# Tuning a minibinder against a MarR family regulator

The target was a transcriptional regulator of the MarR family from Kyrpidia. Its binding site was mostly helical, with a patch of hydrophobic side chains and both acidic and basic residues nearby.

Target sequence: MKQMEPDPAGLERFFEHLQAVNRYVRGGWFGEPRRQPTRVQWIILRKLQRTGGCSVGELAQRVDVGPSAMSQMLDRLERVGWLSREPDPRDARGRTVRLTPRGEEVVRAVEQEWIRRLAKPFARLESDEQKQLLALMDKLAQFVREEGR

The starting design was a helical minibinder of 85 residues: PGSFSWETFQALYEIGADVDDIIENPRATEADYAAFGRRLLRRLRRLRRRFRRRTGGNPEAMEIFRRIARLLRREFLEGFRERFL

This is the structural model for those sequences.
């Protein structure tokens, strides 16, 4: 096994820069609050989009909240029509949470806004720098996916 | 025991996102910041204990955790200072 331990200071810098980019991309979020999910709501919607649906318990674990708080969050999201709760076909006492078509639309709109915002600072990189960054991010993303299980 | 993991990085990243949310919230009061600050310290303490168990206290893994946790605390305190002090 030929793994090198990463430099702690380097990982700290990477973490800090990742935060800064995310902070910038999300900065337009509060301009139209009635049309945008909160960060916690976004985490819920994105997990549902990626999985196609999951249990209330899985969502509660993902956002690190208790059952009462999760129920209240889901009530709000169901009321605005972004998700629905259905009886779990594998467990009659459980509920499966899924995005509605409107919820799918919300996820797409948020992602498009993030891309639009990122485009300006990304374009300030030189062409070769853009290509190098994307290549390194492709590799890192592949390694991260391999770590996932 | 293991090395620094993506799971731990993600947990710290989520805490960082919560710090960003309160700093960027124009409606957050000084009392909100104080309560958040106490919760932040508890969350980091809990996460550190869990991470220490998983890594067997591996010094390099704990150093990475310590640096990022310090960064998160500093960012919160700087945000509080800029807004209320």
């Amino acid at each position: 096994m030929k793994q090198m331990e990463p430099d702690p200071a380097g990982l700290e810098r990477f973490f800090e820069h990742l935060q800064a980019v995310n902070r910038y991309v999300r900065g337009g979020w509060f301009g139209e609050p009635r049309r945008q999910p909160t960060r916690v709501q976004w985490i819920i919607l994105r997990k549902l989009q990626r999985t196609g649906g999951c249990s209330v318990g899985e969502l509660a674990q993902r956002v690190d909240v208790g059952p009462s708080a999760m129920s209240q969050m889901l009530d709000r999201l169901e009321r605005v029509g972004w998700l629905s709760r259905e009886p779990d076909p594998r467990d009659a006492r459980g509920r499966t949470v899924r995005l509605t078509p409107r919820g799918e639309e919300v996820v797409r709109a948020v992602e498009q806004e993030w891309i639009r915002r990122l485009a300006k600072p990304f374009a300030r990189l030189e062409s070769d720098e853009q290509k190098q960054l994307l290549a390194l991010m492709d590799k890192l993303a592949q390694f991260v996916r391999e770590e996932g299980r | 025991p293991g090395s620094f993991s993506w799971e731990t990085f993600q947990a710290l990243y989520e805490i960082g996102a919560d710090v960003d949310d309160i700093i960027e919230n124009p409606r957050a009061t000084e009392a909100d910041y104080a309560a958040f600050g106490r919760r932040l310290l508890r969350r980091l303490r809990r996460l550190r204990r869990r991470f220490r168990r998983r890594t067997g206290g591996n010094p390099e893994a704990m150093e990475i955790f310590r640096r990022i946790a310090r960064l998160l605390r500093r960012e919160f305190l700087e945000g509080f200072r800029e807004r209320f002090l």

Every structure and every effect on binding described here was computed, not measured. Each mutant was made from the current lead, meaning the best design up to that point, and compared with it. Substitutions always refer to the binder.

1. E14Q was predicted to be neutral. In the binder's first helix, E14 had formed salt bridges with the target's R39 and R62, whereas the uncharged glutamine only grazed those arginines and I43. The charge pairing apparently contributed little overall, as can happen when water competes for the charged groups. The starting design remained the current lead.

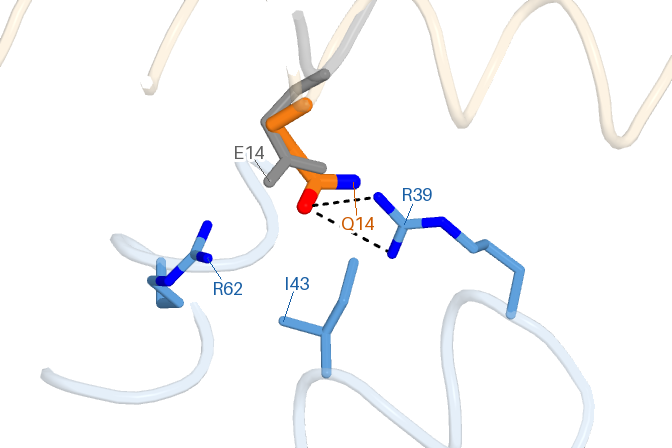
E14Q beside target R39, I43 and R62, with the old side chain in gray, the new one in orange and the target's residues in blue. Only one of the repeated predictions is pictured each time, with dashes for its possible hydrogen bonds; only those that persist from model to model count as bonds in the text.

2. With R46Y, I68V and L71R, predicted affinity decreased sharply. In the binder's third helix, I68 and L71 had both rested against target F15, with L71 also touching target E16, while R46 in the second helix had only brushed target D64. The mutant could not be placed reliably on the target, so its contacts were unknown. A shorter side chain at 68 may have left F15 poorly covered.

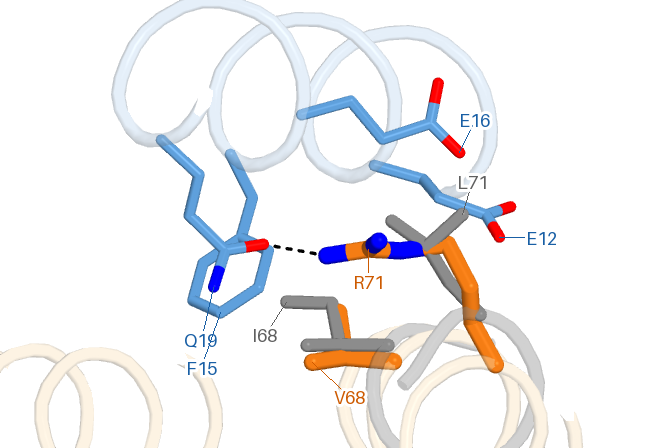
L71R and I68V with target E12, F15, E16 and Q19.

3. The pair F9L and I68V was predicted to be strongly deleterious. Binder F9 had nestled against the target's F14, F15 and L18, and binder I68 had also met F15. Both replacements were still hydrophobic but smaller, and no dependable model of the complex emerged. This patch may need enough bulk to fill it, although I68V, shared with the previous mutant, could have explained both losses.

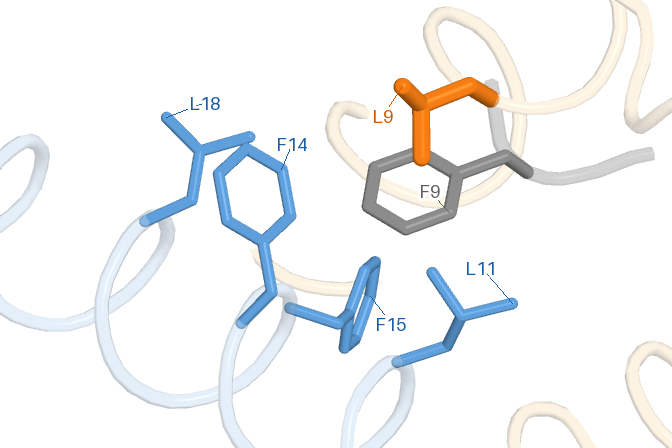
F9L with target L11, F14, F15 and L18.

4. The mutant carrying D20S, D21K and E75D was predicted to bind worse. Binder D20 had paired with target R23, and binder D21 with target R26 and R39, while E75 had sat near the like charge of target E16. The new binding arrangement was uncertain. Removing one acid and turning another into a lysine plausibly made a poorer match for the target's arginines.

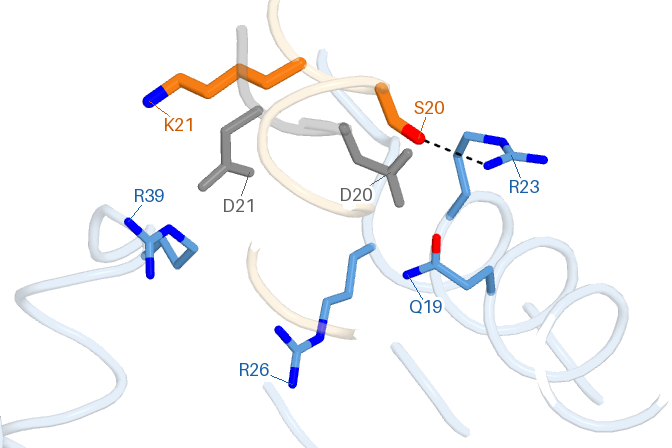
D21K and D20S with target Q19, R23, R26 and R39.

5. F9I combined with L71K came out far behind in the prediction. The original residues had both touched target F15, with F9 also covering target F14 and L18, and L71 reaching target E16. There was no trustworthy placement to inspect. Once again a large loss accompanied removal of the ring at position 9, which a branched isoleucine may replace poorly, but the lysine's share could not be separated.

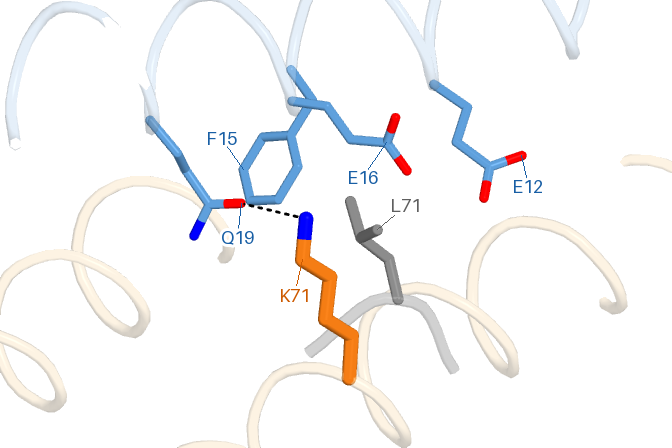
L71K with target E12, F15, E16 and Q19.

6. Together, E14D, L71R and E75Q were predicted to be beneficial, and this mutant became the current lead. Binder R71 gave up the leucine's contact with target F15 but lay along target E12 and E16, forming salt bridges with both. Q75 removed a negative charge near target E16 and hydrogen bonded to target Q19. The shorter D14 kept the bridge to target R39 but not to R62. A better match to the target's acidic stretch was a likely explanation, though none of the substitutions was tested alone.

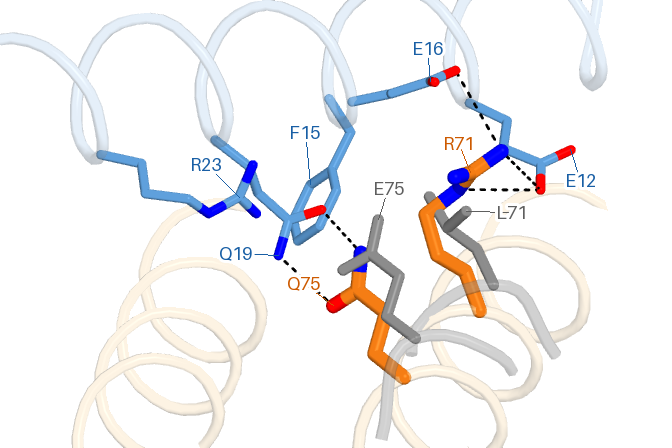
L71R and E75Q with target E12, F15, E16, Q19 and R23.

7. Introducing S5Y, D21I and E63Q caused a large decrease in predicted affinity. In the current lead, D21 had formed a salt bridge with target R26, E63 had leaned on target P8, and S5 had made no lasting contact. The mutant's position on the target was unresolved. Like the earlier lysine, isoleucine at 21 could not pair with an arginine, which hinted that the acid mattered there.

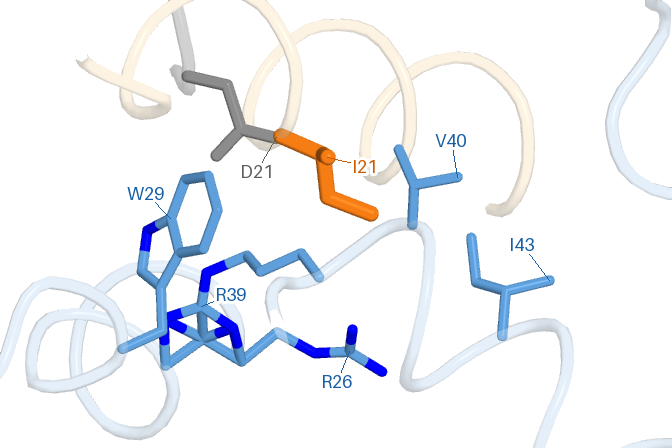
D21I with target R26, W29, R39, V40 and I43.

8. On its own, Q75L was predicted to be harmful. The glutamine's hydrogen bond to target Q19 disappeared, and leucine found no stable partner. Since both side chains were uncharged, avoiding repulsion from target E16 did not seem to be the whole story at this position. The polar amide itself appeared useful.

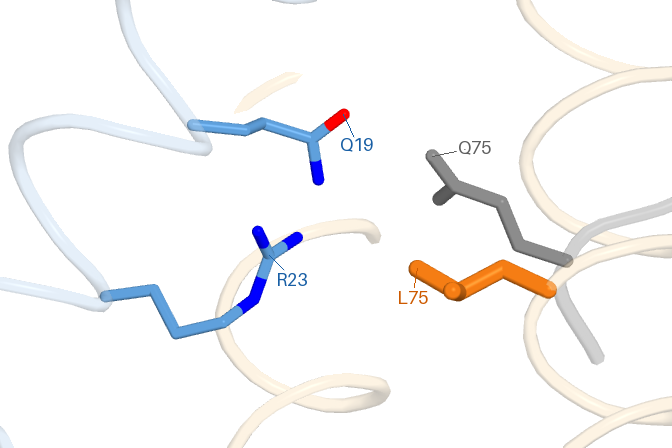
Q75L with target Q19 and R23.

9. F4Q came out behind in the prediction. Located in the binder's opening loop, F4 had only skimmed target E147 in the current lead, and glutamine made no persistent contact. Farther away, binder R67 lost its contact with target A9, and binder R71 lost both its packing and its salt bridge with target E12. The phenylalanine may have helped to position the binder as a whole.

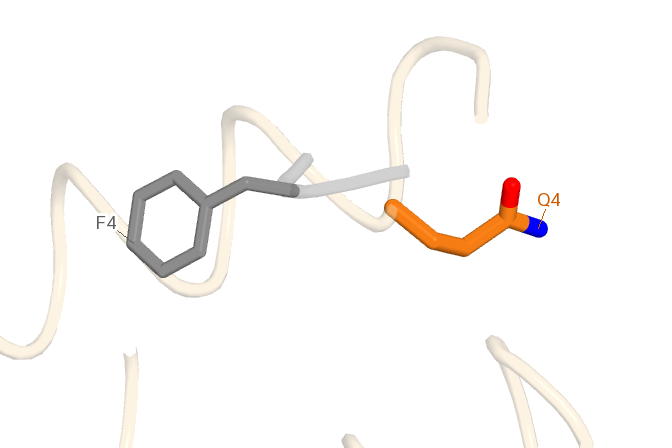
F4Q, with the old binder overlaid on the new pose and no target residue near enough to draw.

10. A mutant with L12F, I64V and Q75S was predicted to bind far worse. Binder L12 had touched target F15, I64 had fitted against target P6, P8 and L11, and Q75 had hydrogen bonded to target Q19. Crowding at 12, a gap at 64 and too short a reach at 75 were all possible, but without a reliable complex the contacts could not settle the cause.

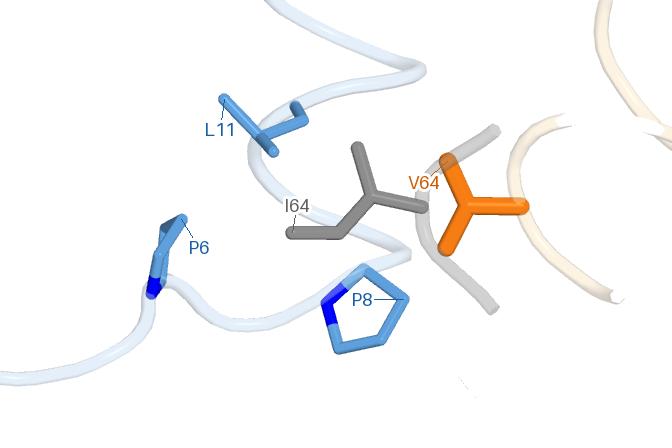
I64V with target P6, P8 and L11.

11. G16H and I68Y were jointly predicted to be very harmful. Binder G16 had lain just within reach of target Q19, and I68 had sat against target F15. Both substitutions added considerable bulk, and the modelling found no convincing way to seat the mutant. There may have been too little room between the helices for one or both rings.

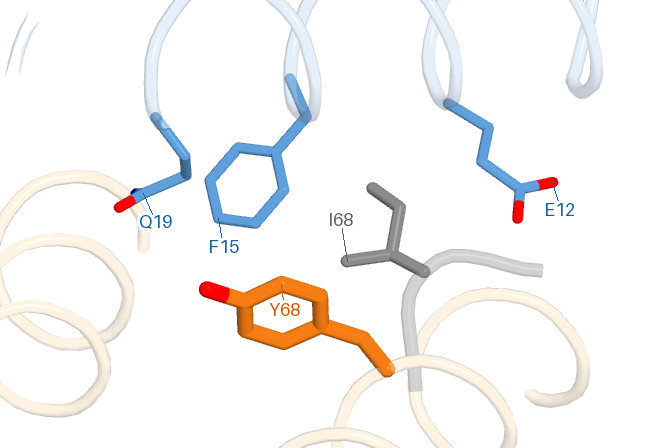
I68Y with target E12, F15 and Q19.

12. Predicted affinity fell steeply with E24R, E60D and R67Q. Binder R67 had stretched across target P8 and A9 and formed a salt bridge with target E12. E24 had lightly touched target R23, and E60 had been near the like charge of target E5. The new contacts could not be established. Losing the charge at 67, or placing a positive one near target R23, might have been responsible.

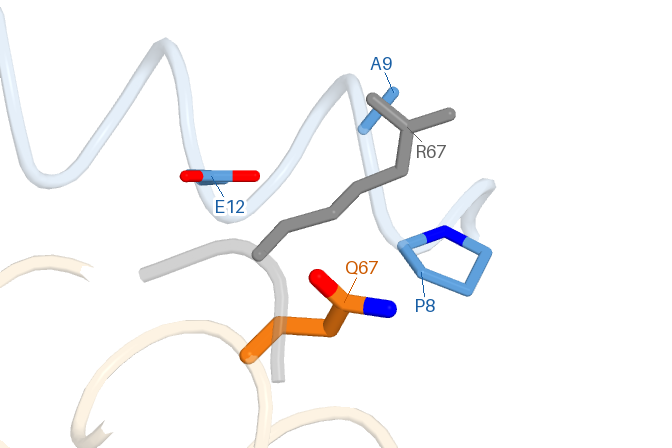
R67Q with target P8, A9 and E12.

13. Y13F with D18Y came out ahead in the prediction, and both were carried forward. Binder Y13 had contacted target L18 and N22, and the phenylalanine kept these while adding target F15 and Q19. At 18, a salt bridge with target R39 gave way to a tyrosine lying against target R39 and V40. An arginine offers a flat group and a carbon chain for a ring to rest on, so broader packing at either position could have produced the gain.

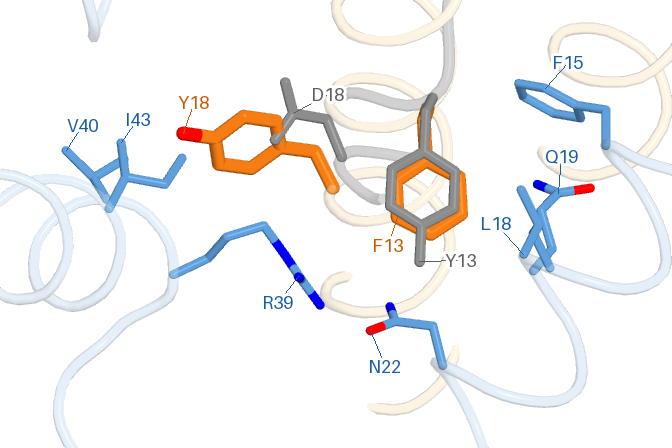
Y13F and D18Y with target F15, L18, Q19, N22, R39, V40 and I43.

14. Taken together, Y18D, R71L and L85A were predicted to be harmless but no improvement, so the current lead stayed. D18 recovered its salt bridge with target R39, and L71 exchanged the bridges to target E12 and E16 for packing against target F15 and E16. Position 85 had no steady contact in either form. Positions 18 and 71 thus seemed to accept either charge pairing or packing, although opposing effects might have cancelled.

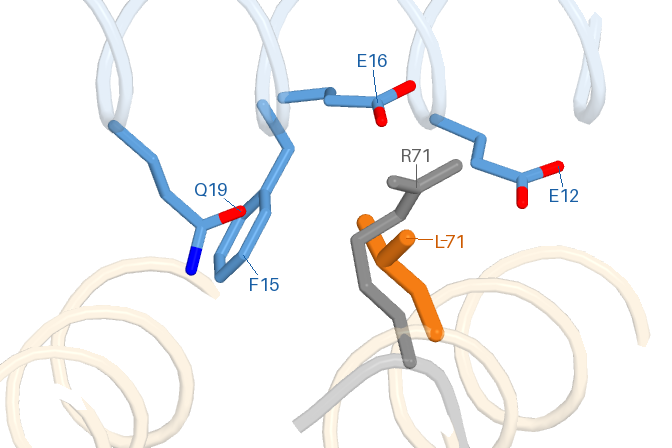
R71L with target E12, F15, E16 and Q19.

15. With E7R, V19I and E60M, predicted affinity increased, making this mutant the current lead. Binder E60 had pressed against another acid, target E5, whereas methionine settled on target P8. Positions 7 and 19 had no stable target contact before or after, but binder D21 gained a hydrogen bond to the backbone of target R39. Trading repulsion for a nonpolar contact was the most visible explanation, though it was not isolated.

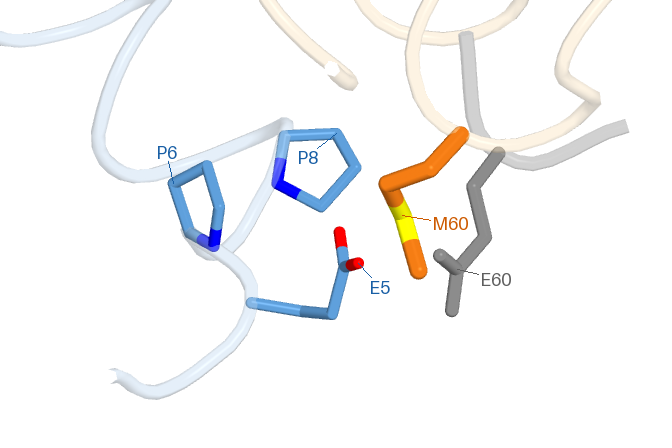
E60M with target E5, P6 and P8.

16. The single substitution I22L was predicted to be helpful and was kept in the current lead. Neither side chain at this position in the first helix made a sustained contact with the target, so the contacts did not explain the gain. A change in the binder's own packing or helix stability was one possibility.

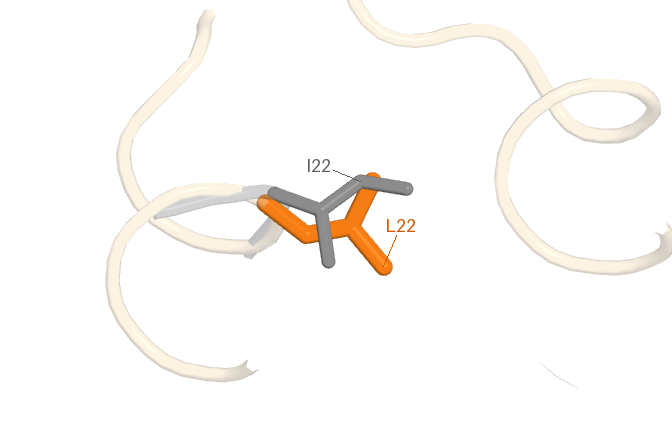
I22L, with no target residue near enough to draw.

17. I64Y, I68M and Q75T left the binder far behind in the prediction. Y64 still touched target P8 and L11, and M68 kept target F15 while adding E12, but T75 lost the hydrogen bond to target Q19. In the first helix, binder F13 and D14 lost their packing and salt bridge, respectively, with target R39, and binder D21 no longer rested on target T38. The altered third helix may have shifted the binder enough to loosen its other side.

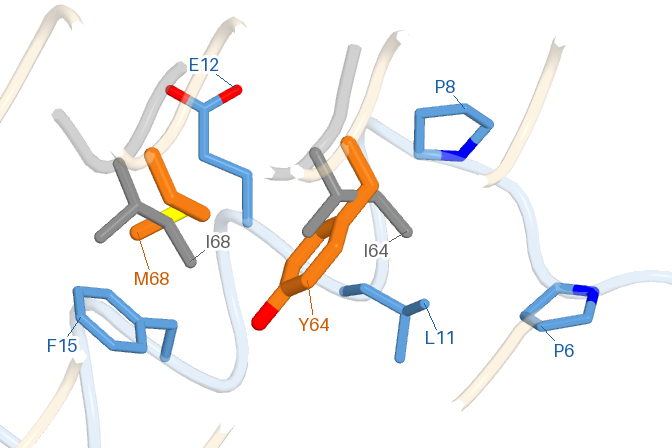
I64Y and I68M with target P6, P8, L11, E12 and F15.

18. W6F plus R46H was predicted to be deleterious. Binder W6 had spanned target F14, L140, V144 and E147, with a backbone hydrogen bond to E147, while the smaller phenylalanine reached only V144. H46 lost the salt bridge that R46 had made with target D64, and binder R71 slipped off target F15. Either the reduced aromatic surface or the missing charge could have accounted for the decline.

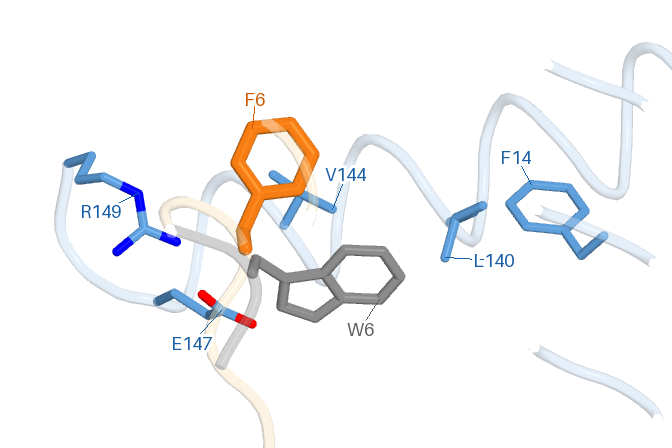
W6F with target F14, L140, V144, E147 and R149.

The best design overall was mutant 16, which carried E7R, Y13F, E14D, D18Y, V19I, I22L, E60M, L71R and E75Q. It was predicted to bind far better than the starting design, and its interface was modelled with confidence.

Final sequence: PGSFSWRTFQALFDIGAYIDDLIENPRATEADYAAFGRRLLRRLRRLRRRFRRRTGGNPMAMEIFRRIARRLRRQFLEGFRERFL

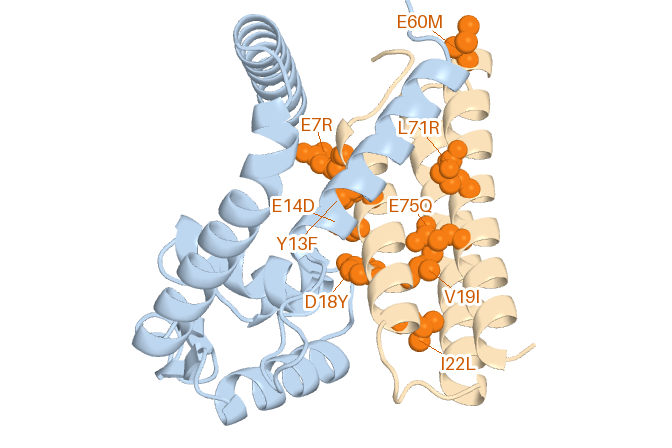
The whole final complex, with the target in pale blue, the binder in pale orange and the side chains that differ from the start as orange spheres.

The predictions favored a closely fitted hydrophobic core over the target's L11, F14, F15 and L18, supplied by binder F9, L12, F13, I64, I68 and L72. Binder W6 extended it toward target L140 and V144, and M60 toward target P8, while phenylalanine was preferred to glutamine at binder position 4. Mutants that changed the size or shape of binder residues 9, 12, 64 or 68 all had far lower predicted affinity, although each carried other substitutions too.

Around that core, the predictions favored polar side chains matched to their neighbors. Binder D20 and D21 faced target R23 and R26, binder R67 and R71 met the acidic stretch at target E12 and E16, and binder R46 paired with target D64. The most direct evidence was for glutamine at 75, whose amide reached target Q19. Binder positions 14, 18 and 71 appeared more forgiving. The changes to avoid, by these predictions, were reshaping the core, removing the acid at 21 or the amide at 75, and placing like charges across the interface.